Side-chain changes in a minibinder against a Comamonadaceae AIG2-like protein

Target, a gamma-glutamylcyclotransferase AIG2-like domain-containing protein (possibly a single domain of it): MPQPPRFDSARHVFVYGTLRRGGSNDITRLDPPPVPVGTAAVPGVLYDLGAYPGIALTGPASEGEGRVPVLGEVYAITPALERCLDRIEEVWPEPSGEYVKREVMVCLKESGAELSCLVYEISPAFLRGAPRLLHGDWMASR

Starting binder, 88 residues: RERSIEERVERLEELVERLREYFGRYFDARIERQFQRAIERFRELAAEFPFLRERLFRRVVRRFKQIFEEHFGGHPGRFALLLEAVER

Computed backbone of the complex, before any changes:
């Protein structure tokens, strides 16, 4: 018996790098395109990996004073689009180990609404002395 | 100038051949499969998502560096030169 799509558990993704709107790999080029929901800032450190970034999540309880969060955008995605993102980030079907799929609570700047969002976090093994982007905004450096 | 997916795959395959020549019996089939799987992932994803091909190429280059470090971490200078040739 086939399982229907899980519409009652619609997913959201937080994108912070090249997939951002207007970026070099704008997520809205995917088919079907995701639905924009808003913008947010997530506790973490943004690293410059050259052609794309990686976030290392720090979590709200572990935040130091004066840390600049990572800016990004939130999109609603279908299960099919989630599979595309998982393949693109190489977390499925065979993980490369570079990114790890996480789920974090995100507060939208536009509404103050809180959502659980998928985020693709860079694995520490792949940082290898990459520079930090202390301002937290991939689009500002591009 | 942007290189085609096929040109990039060819350069990555050439790097694998150069590594095989350099390391001889220490470059066994398990190690070669890791490089070849990385190339195939790049080829497949870049064909399906052409607008991502630059990011995907930089990722396969980073994956090559990781595989090399894992198995041949004592020879960084030679790998760096070979990799620079691939990136041109």
């Amino acid at each position: 018996m086939p399982q229907p799509p899980r519409f009652d558990s619609a997913r959201h993704v937080f994108v912070y790098g090249t997939l951002r709107r207007g970026g070099s790999n704008d997520i809205t080029r995917l088919d079907p395109p995701p639905v924009p929901v808003g913008t947010a800032a997530v506790p973490g450190v943004l690293y410059d990996l050259g052609a794309y970034p990686g976030i290392a999540l720090t979590g709200p309880a572990s935040e130091g004073e004066g840390r600049v969060p990572v800016l990004g955008e939130v999109y609603a995605i279908t299960p099919a689009l989630e599979r595309c993102l998982d393949r693109i980030e190489e977390v499925w079907p065979e993980p490369s180990g570079e990114y790890v799929k996480r789920e974090v609570m995100v507060c939208l700047k536009e509404s103050g609404a809180e959502l659980s969002c998928l985020v693709y976090e860079i694995s520490p093994a792949f940082l290898r002395g990459a520079p930090r982007l202390l301002h937290g905004d991939w689009m500002a450096s591009r | 100038r942007e290189r085609s997916i096929e040109e990039r795959v060819e350069r990555l395959e050439e790097l694998v051949e150069r590594l095989r020549e350099y390391f001889g019996r220490y470059f066994d089939a398990r190690i070669e499969r890791q490089f070849q799987r990385a190339i195939e992932r790049f080829r497949e994803l870049a064909a399906e998502f052409p607008f991502l091909r630059e990011r995907l190429f930089r990722r396969v280059v980073r994956r090559f560096k990781q595989i090399f470090e894992e198995h041949f971490g004592g020879h960084p200078g030679r790998f760096a030169l070979l990799l620079e040739a691939v990136e041109r």

The target site combined a hydrophobic patch (L30, C84, I88) beside N25, an acidic cluster (E89, E90, E94, E98), and a loop surface around Y52 and F126, with R87 and R128 at the margins. The binder met it with its second and third helices and the loop between them. All structures were modelled, so every binding effect is a prediction, not a measurement. Each variant was built on and compared with the reference, the best design up to that point.

The predicted effect of Q66N was an increase in binding. In the binder's third helix, glutamine had rested against target F126, whereas the shorter asparagine touched and hydrogen-bonded to target R128. Binder R37 also gained a salt bridge to target E94. These polar contacts may have contributed, and the variant became the reference.

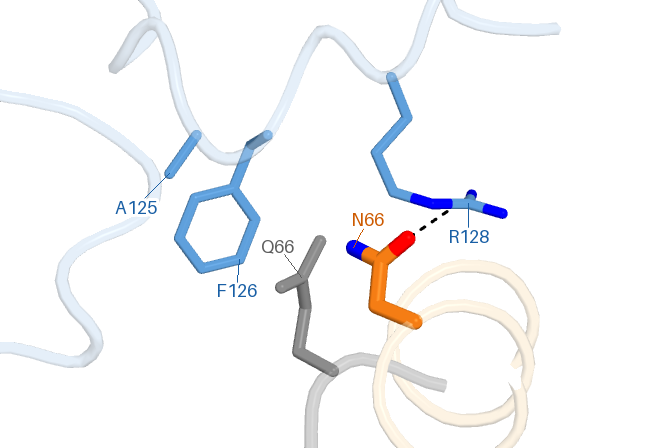
Q66N near target F126 and R128, with the old side chain in gray, the new one in orange and target residues in blue. The close-ups each come from a single predicted structure, whose polar contacts are dashed; the text follows the consensus of the predictions, so the two can differ.

The R55Y/E87D variant was predicted to engage the target more strongly, and both changes were carried forward. In the third helix, tyrosine kept the arginine's contacts with target N25 and Y52, lost a hydrogen bond to T18, and replaced the salt bridge to E89 with a hydrogen bond. Binder R59 gained contacts with target E89 and Y99. Binder position 87 made no steady contact, so the aromatic ring was the likelier cause, although it was not tested alone.

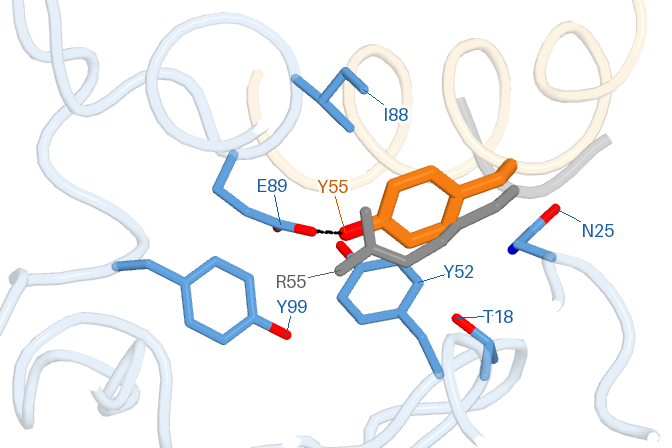
R55Y among target T18, N25, Y52 and E89.

When R59K and R62S were applied in the third helix, expected binding stayed about the same, and neither was kept. Lysine retained salt bridges to target E89 and E98 but lost the one to E90 and the arginine's hydrogen bonds to the target backbone. Serine traded contacts around target L49, Y52 and F126 for hydrogen bonds to E98 and R128. Keeping a positive charge at binder position 59 may have been sufficient.

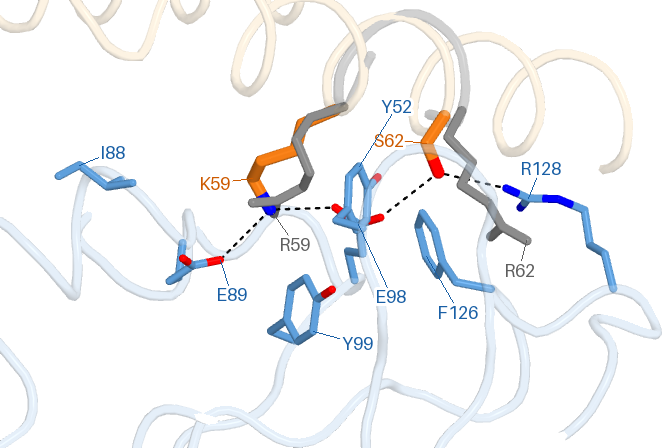
R59K and R62S with target Y52, E89, E98, F126 and R128.

In the R30E variant, the binder's modelled hold was essentially unchanged. This second-helix position made no steady target contact with either charge, and the reference stood.

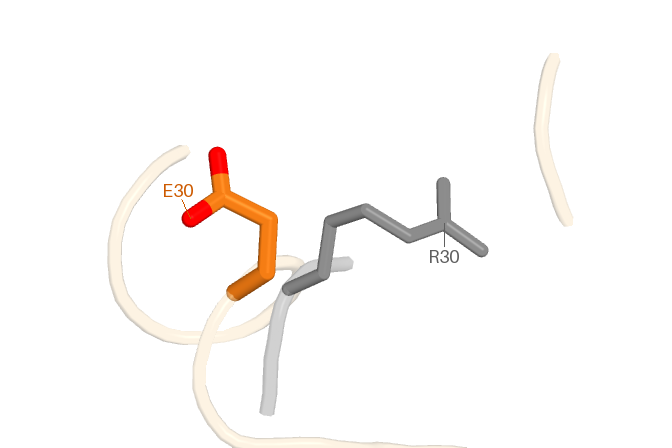
R30E, with no target residue close enough to draw.

The predicted effect of Y55N with R58E was a large decrease in binding. Asparagine hydrogen-bonded to target N25 but lost the tyrosine's contacts with Y52 and E89. Glutamate, also in the third helix, still lay against target A51 and Y52. Either the missing ring or the added negative charge near an acidic surface could have been responsible.

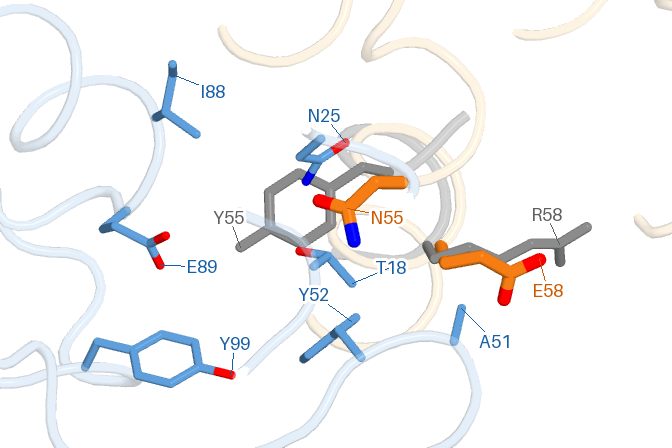
Y55N and R58E near target N25, A51, Y52 and E89.

The R58H variant's engagement was predicted to remain steady, and it did not replace the reference. Histidine covered target A51 and Y52 as arginine had, suggesting that this contact did not need a full positive charge.

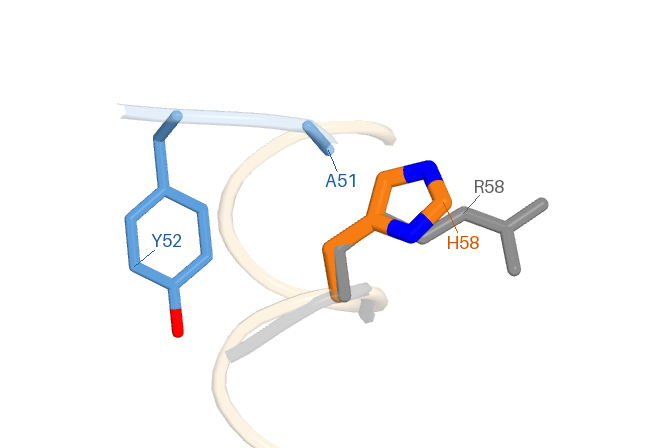
R58H beside target A51 and Y52.

With Y55H and R62N applied, binding was expected to persist at about the reference level. Histidine lost the hydrogen bond to target E89 and formed one to N25, while still lying against Y52. Asparagine exchanged the arginine's backbone hydrogen bonds for bonds to target Y52 and E98. A smaller ring thus appeared adequate at binder position 55, though neither change was kept.

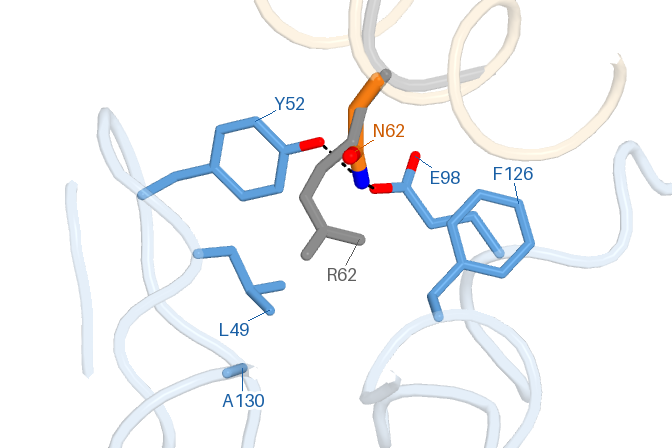
R62N near target L49, Y52, E98 and F126.

In the R41Q/R62A variant, the computed hold on the target was about the same. Glutamine in the second helix only grazed the target, giving up a salt bridge to E90 and a hydrogen bond to the E94 backbone. Alanine touched only target F126. The contacts did not explain why these losses cost so little, and the reference was retained.

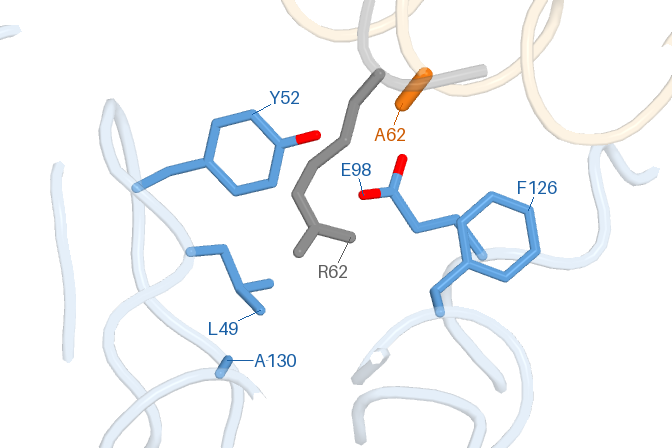
R62A near target L49, Y52, E98 and F126.

For F51P with N66Q, the prediction was a large decrease in binding. In the binder's loop, phenylalanine had covered target N25, R29 and L30. Proline made only glancing contact, and binder F49 lost its contact with target L30 as well. Position 66 met target F126 with either amide, as the reference asparagine now did in place of R128. Lost hydrophobic coverage, perhaps with a distorted loop, was the likelier cause.

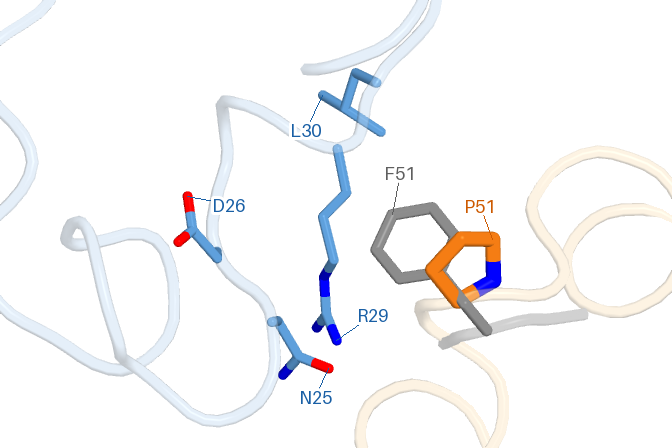
F51P facing target N25, D26, R29 and L30.

The L45D/N66G variant was predicted to engage the target more weakly. Aspartate in the second helix kept the leucine's contact with target R87 and added a salt bridge, but binder F49 again lost target L30. Glycine gave up target F126 and scarcely reached R128. A charge beside the hydrophobic patch or a helix-destabilizing glycine could each have outweighed the new ion pair.

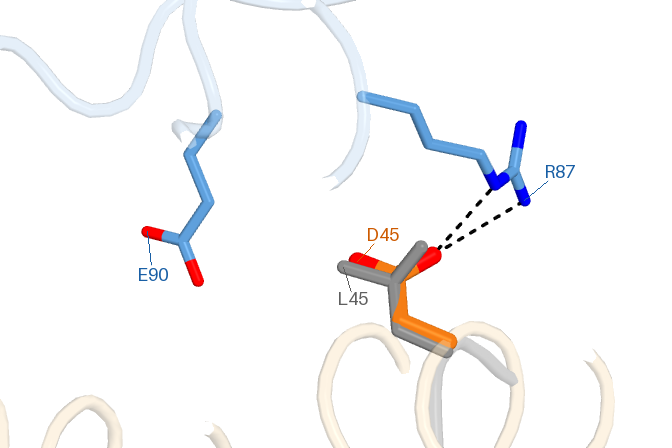
L45D beside target R87 and E90.

When N66Q was applied alone, expected binding barely moved, and asparagine was retained. Both side chains rested against target F126. The earlier advantage of asparagine therefore seemed to depend on context, and the loss in the F51P/N66Q variant pointed to the proline.

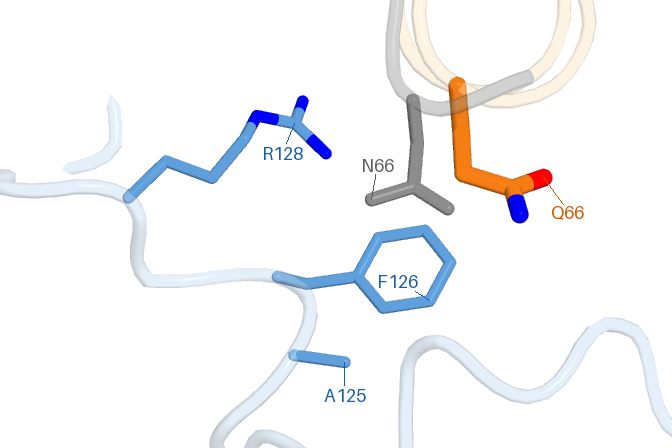
N66Q near target A125, F126 and R128.

In the R59L variant, the binder's predicted hold was far weaker, and modelling could not place it reliably on the target. Arginine had formed salt bridges to target E89, E90 and E98, hydrogen-bonded to the backbone of I88 and E89, and lain against Y52 and Y99. Leucine offers neither charge nor side-chain hydrogen bonds, which probably left this acidic pocket unsatisfied.

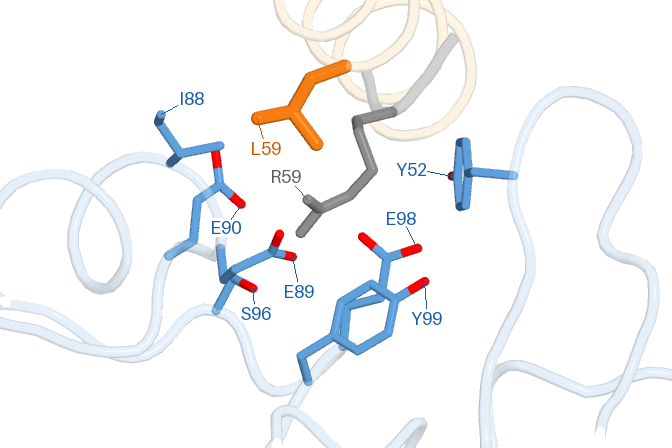
R59L among target Y52, I88, E89, E90, E98 and Y99.

The predicted effect of L52M with R58H was an increase in binding, and this variant became the reference. In the binder's loop, methionine kept the leucine's contacts with target N25 and I88 and also reached L30. Histidine again covered target A51 and Y52. Because R58H alone had been neutral, the gain probably came from the longer, flexible methionine filling more of the hydrophobic patch.

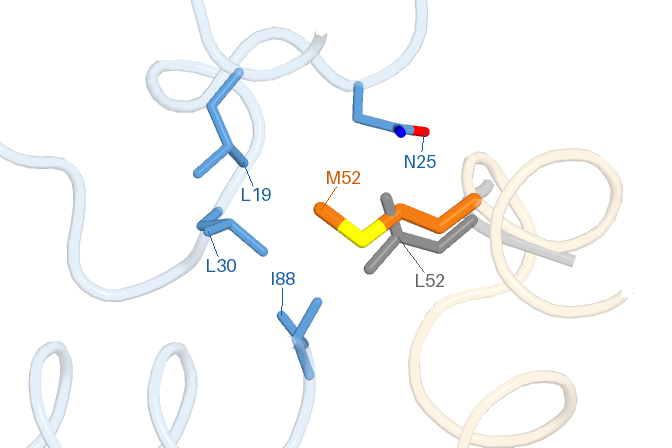
L52M with target L19, N25, L30 and I88.

The R59Q variant's engagement was predicted to fall sharply. Glutamine kept only a hydrogen bond to the backbone of target I88, losing the salt bridges and the contacts with Y52 and Y99. Together with the lysine and leucine results, this suggested that the pocket needed positive charge and that polarity alone was insufficient.

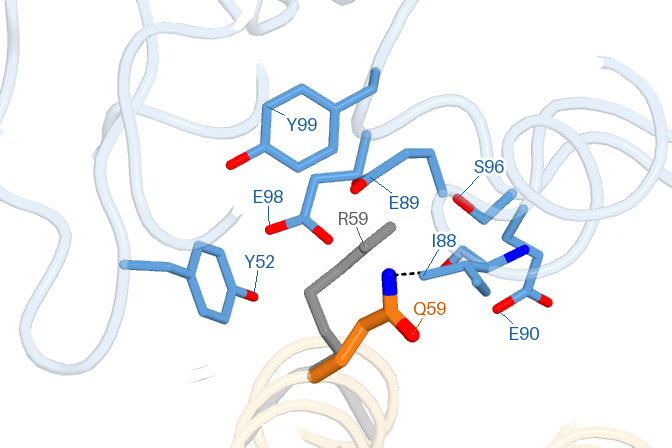
R59Q among target Y52, I88, E89, E90, E98 and Y99.

When L56H and R62Q were applied, binding was expected to stay about level, and neither was kept. In the third helix, leucine had only brushed target I88, whereas histidine lay against it and hydrogen-bonded to its backbone. Glutamine touched target Y52 and F126 but lost the salt bridge to E98. Gains and losses may have cancelled, although other replacements of binder R62 had also been tolerated.

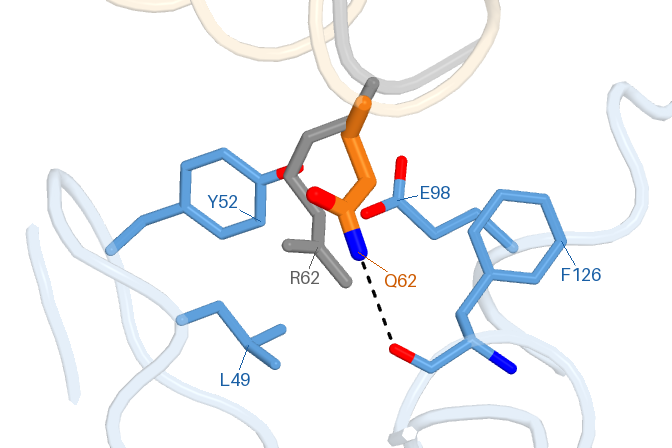
R62Q near target L49, Y52, E98 and F126.

In the Q34E/F79V variant, the modelled hold was about the same. Neither position, in the binder's second and fourth helices respectively, contacted the target steadily before or after, and the reference stood.

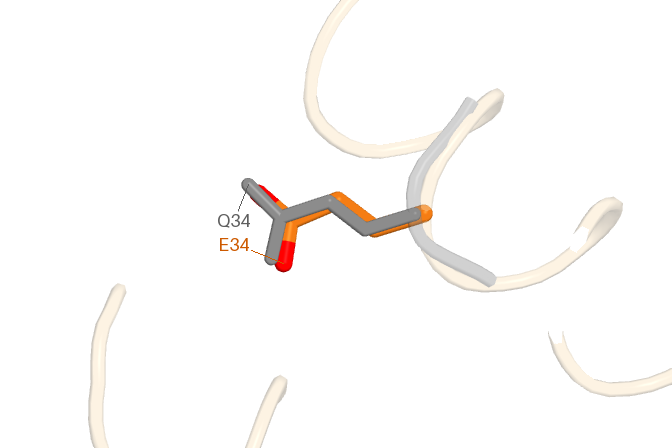
Q34E, with no target residue close enough to draw.

For Y55D, the prediction was a decrease in binding. Aspartate hydrogen-bonded to target S24 and N25 but lost Y52 and E89, and binder R59 lost its salt bridge to target E90. Arginine, tyrosine and histidine at this position had all reached target Y52, whereas asparagine and aspartate had not, suggesting that reach mattered. Repulsion from target E89 may have added to the cost.

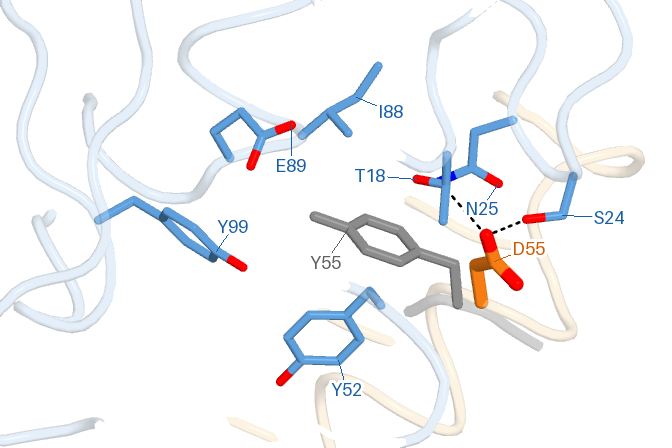
Y55D near target S24, N25, Y52 and E89.

The Q36E variant's engagement was predicted to remain steady. Neither side chain at this second-helix position made lasting target contact, and the change was not kept.

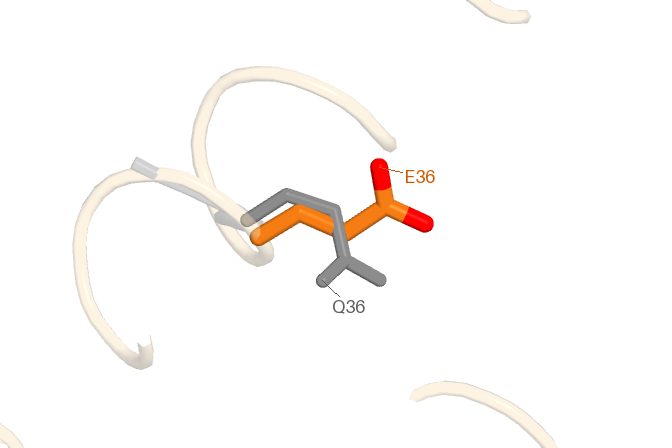
Q36E, with no target residue close enough to draw.

The best design overall carried L52M, R55Y, R58H, Q66N and E87D. It was predicted to bind far better than the starting binder, with a confidently modelled interface.

Final binder: RERSIEERVERLEELVERLREYFGRYFDARIERQFQRAIERFRELAAEFPFMREYLFHRVVRRFKNIFEEHFGGHPGRFALLLEAVDR

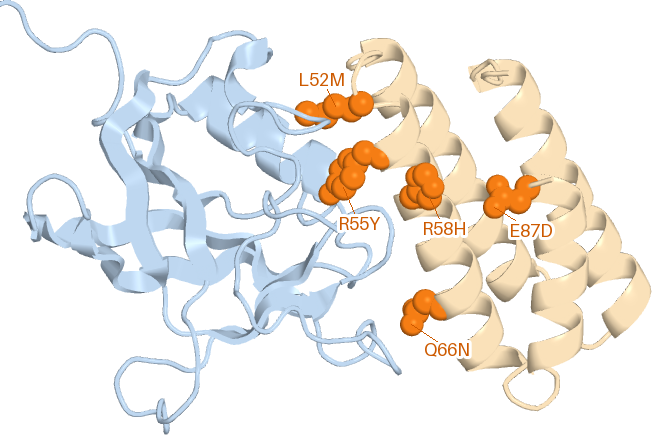
The final complex, with the target in pale blue, the binder in pale orange and side chains that differ from the start as orange spheres.

Overall, the predictions favored a long, positively charged side chain at binder position 59, facing target E89, E90 and E98. Arginine served, and lysine was tolerated in a paired change. They also favored bulky hydrophobic residues in the binder's loop, with F51 over target N25, R29 and L30, M52 reaching target L30 and I88, and the untested F49 alongside. Binder position 55 was best served by a ring able to reach target Y52, with tyrosine also hydrogen-bonding to E89. Binder positions 41, 58 and 62 tolerated some substitution despite their contacts, position 66 accepted either amide, and changes away from the interface showed little effect on their own. The predictions argued against neutral residues at binder position 59, proline at 51 and short polar or acidic residues at 55, and, less certainly, against aspartate at 45, glutamate at 58 and glycine at 66.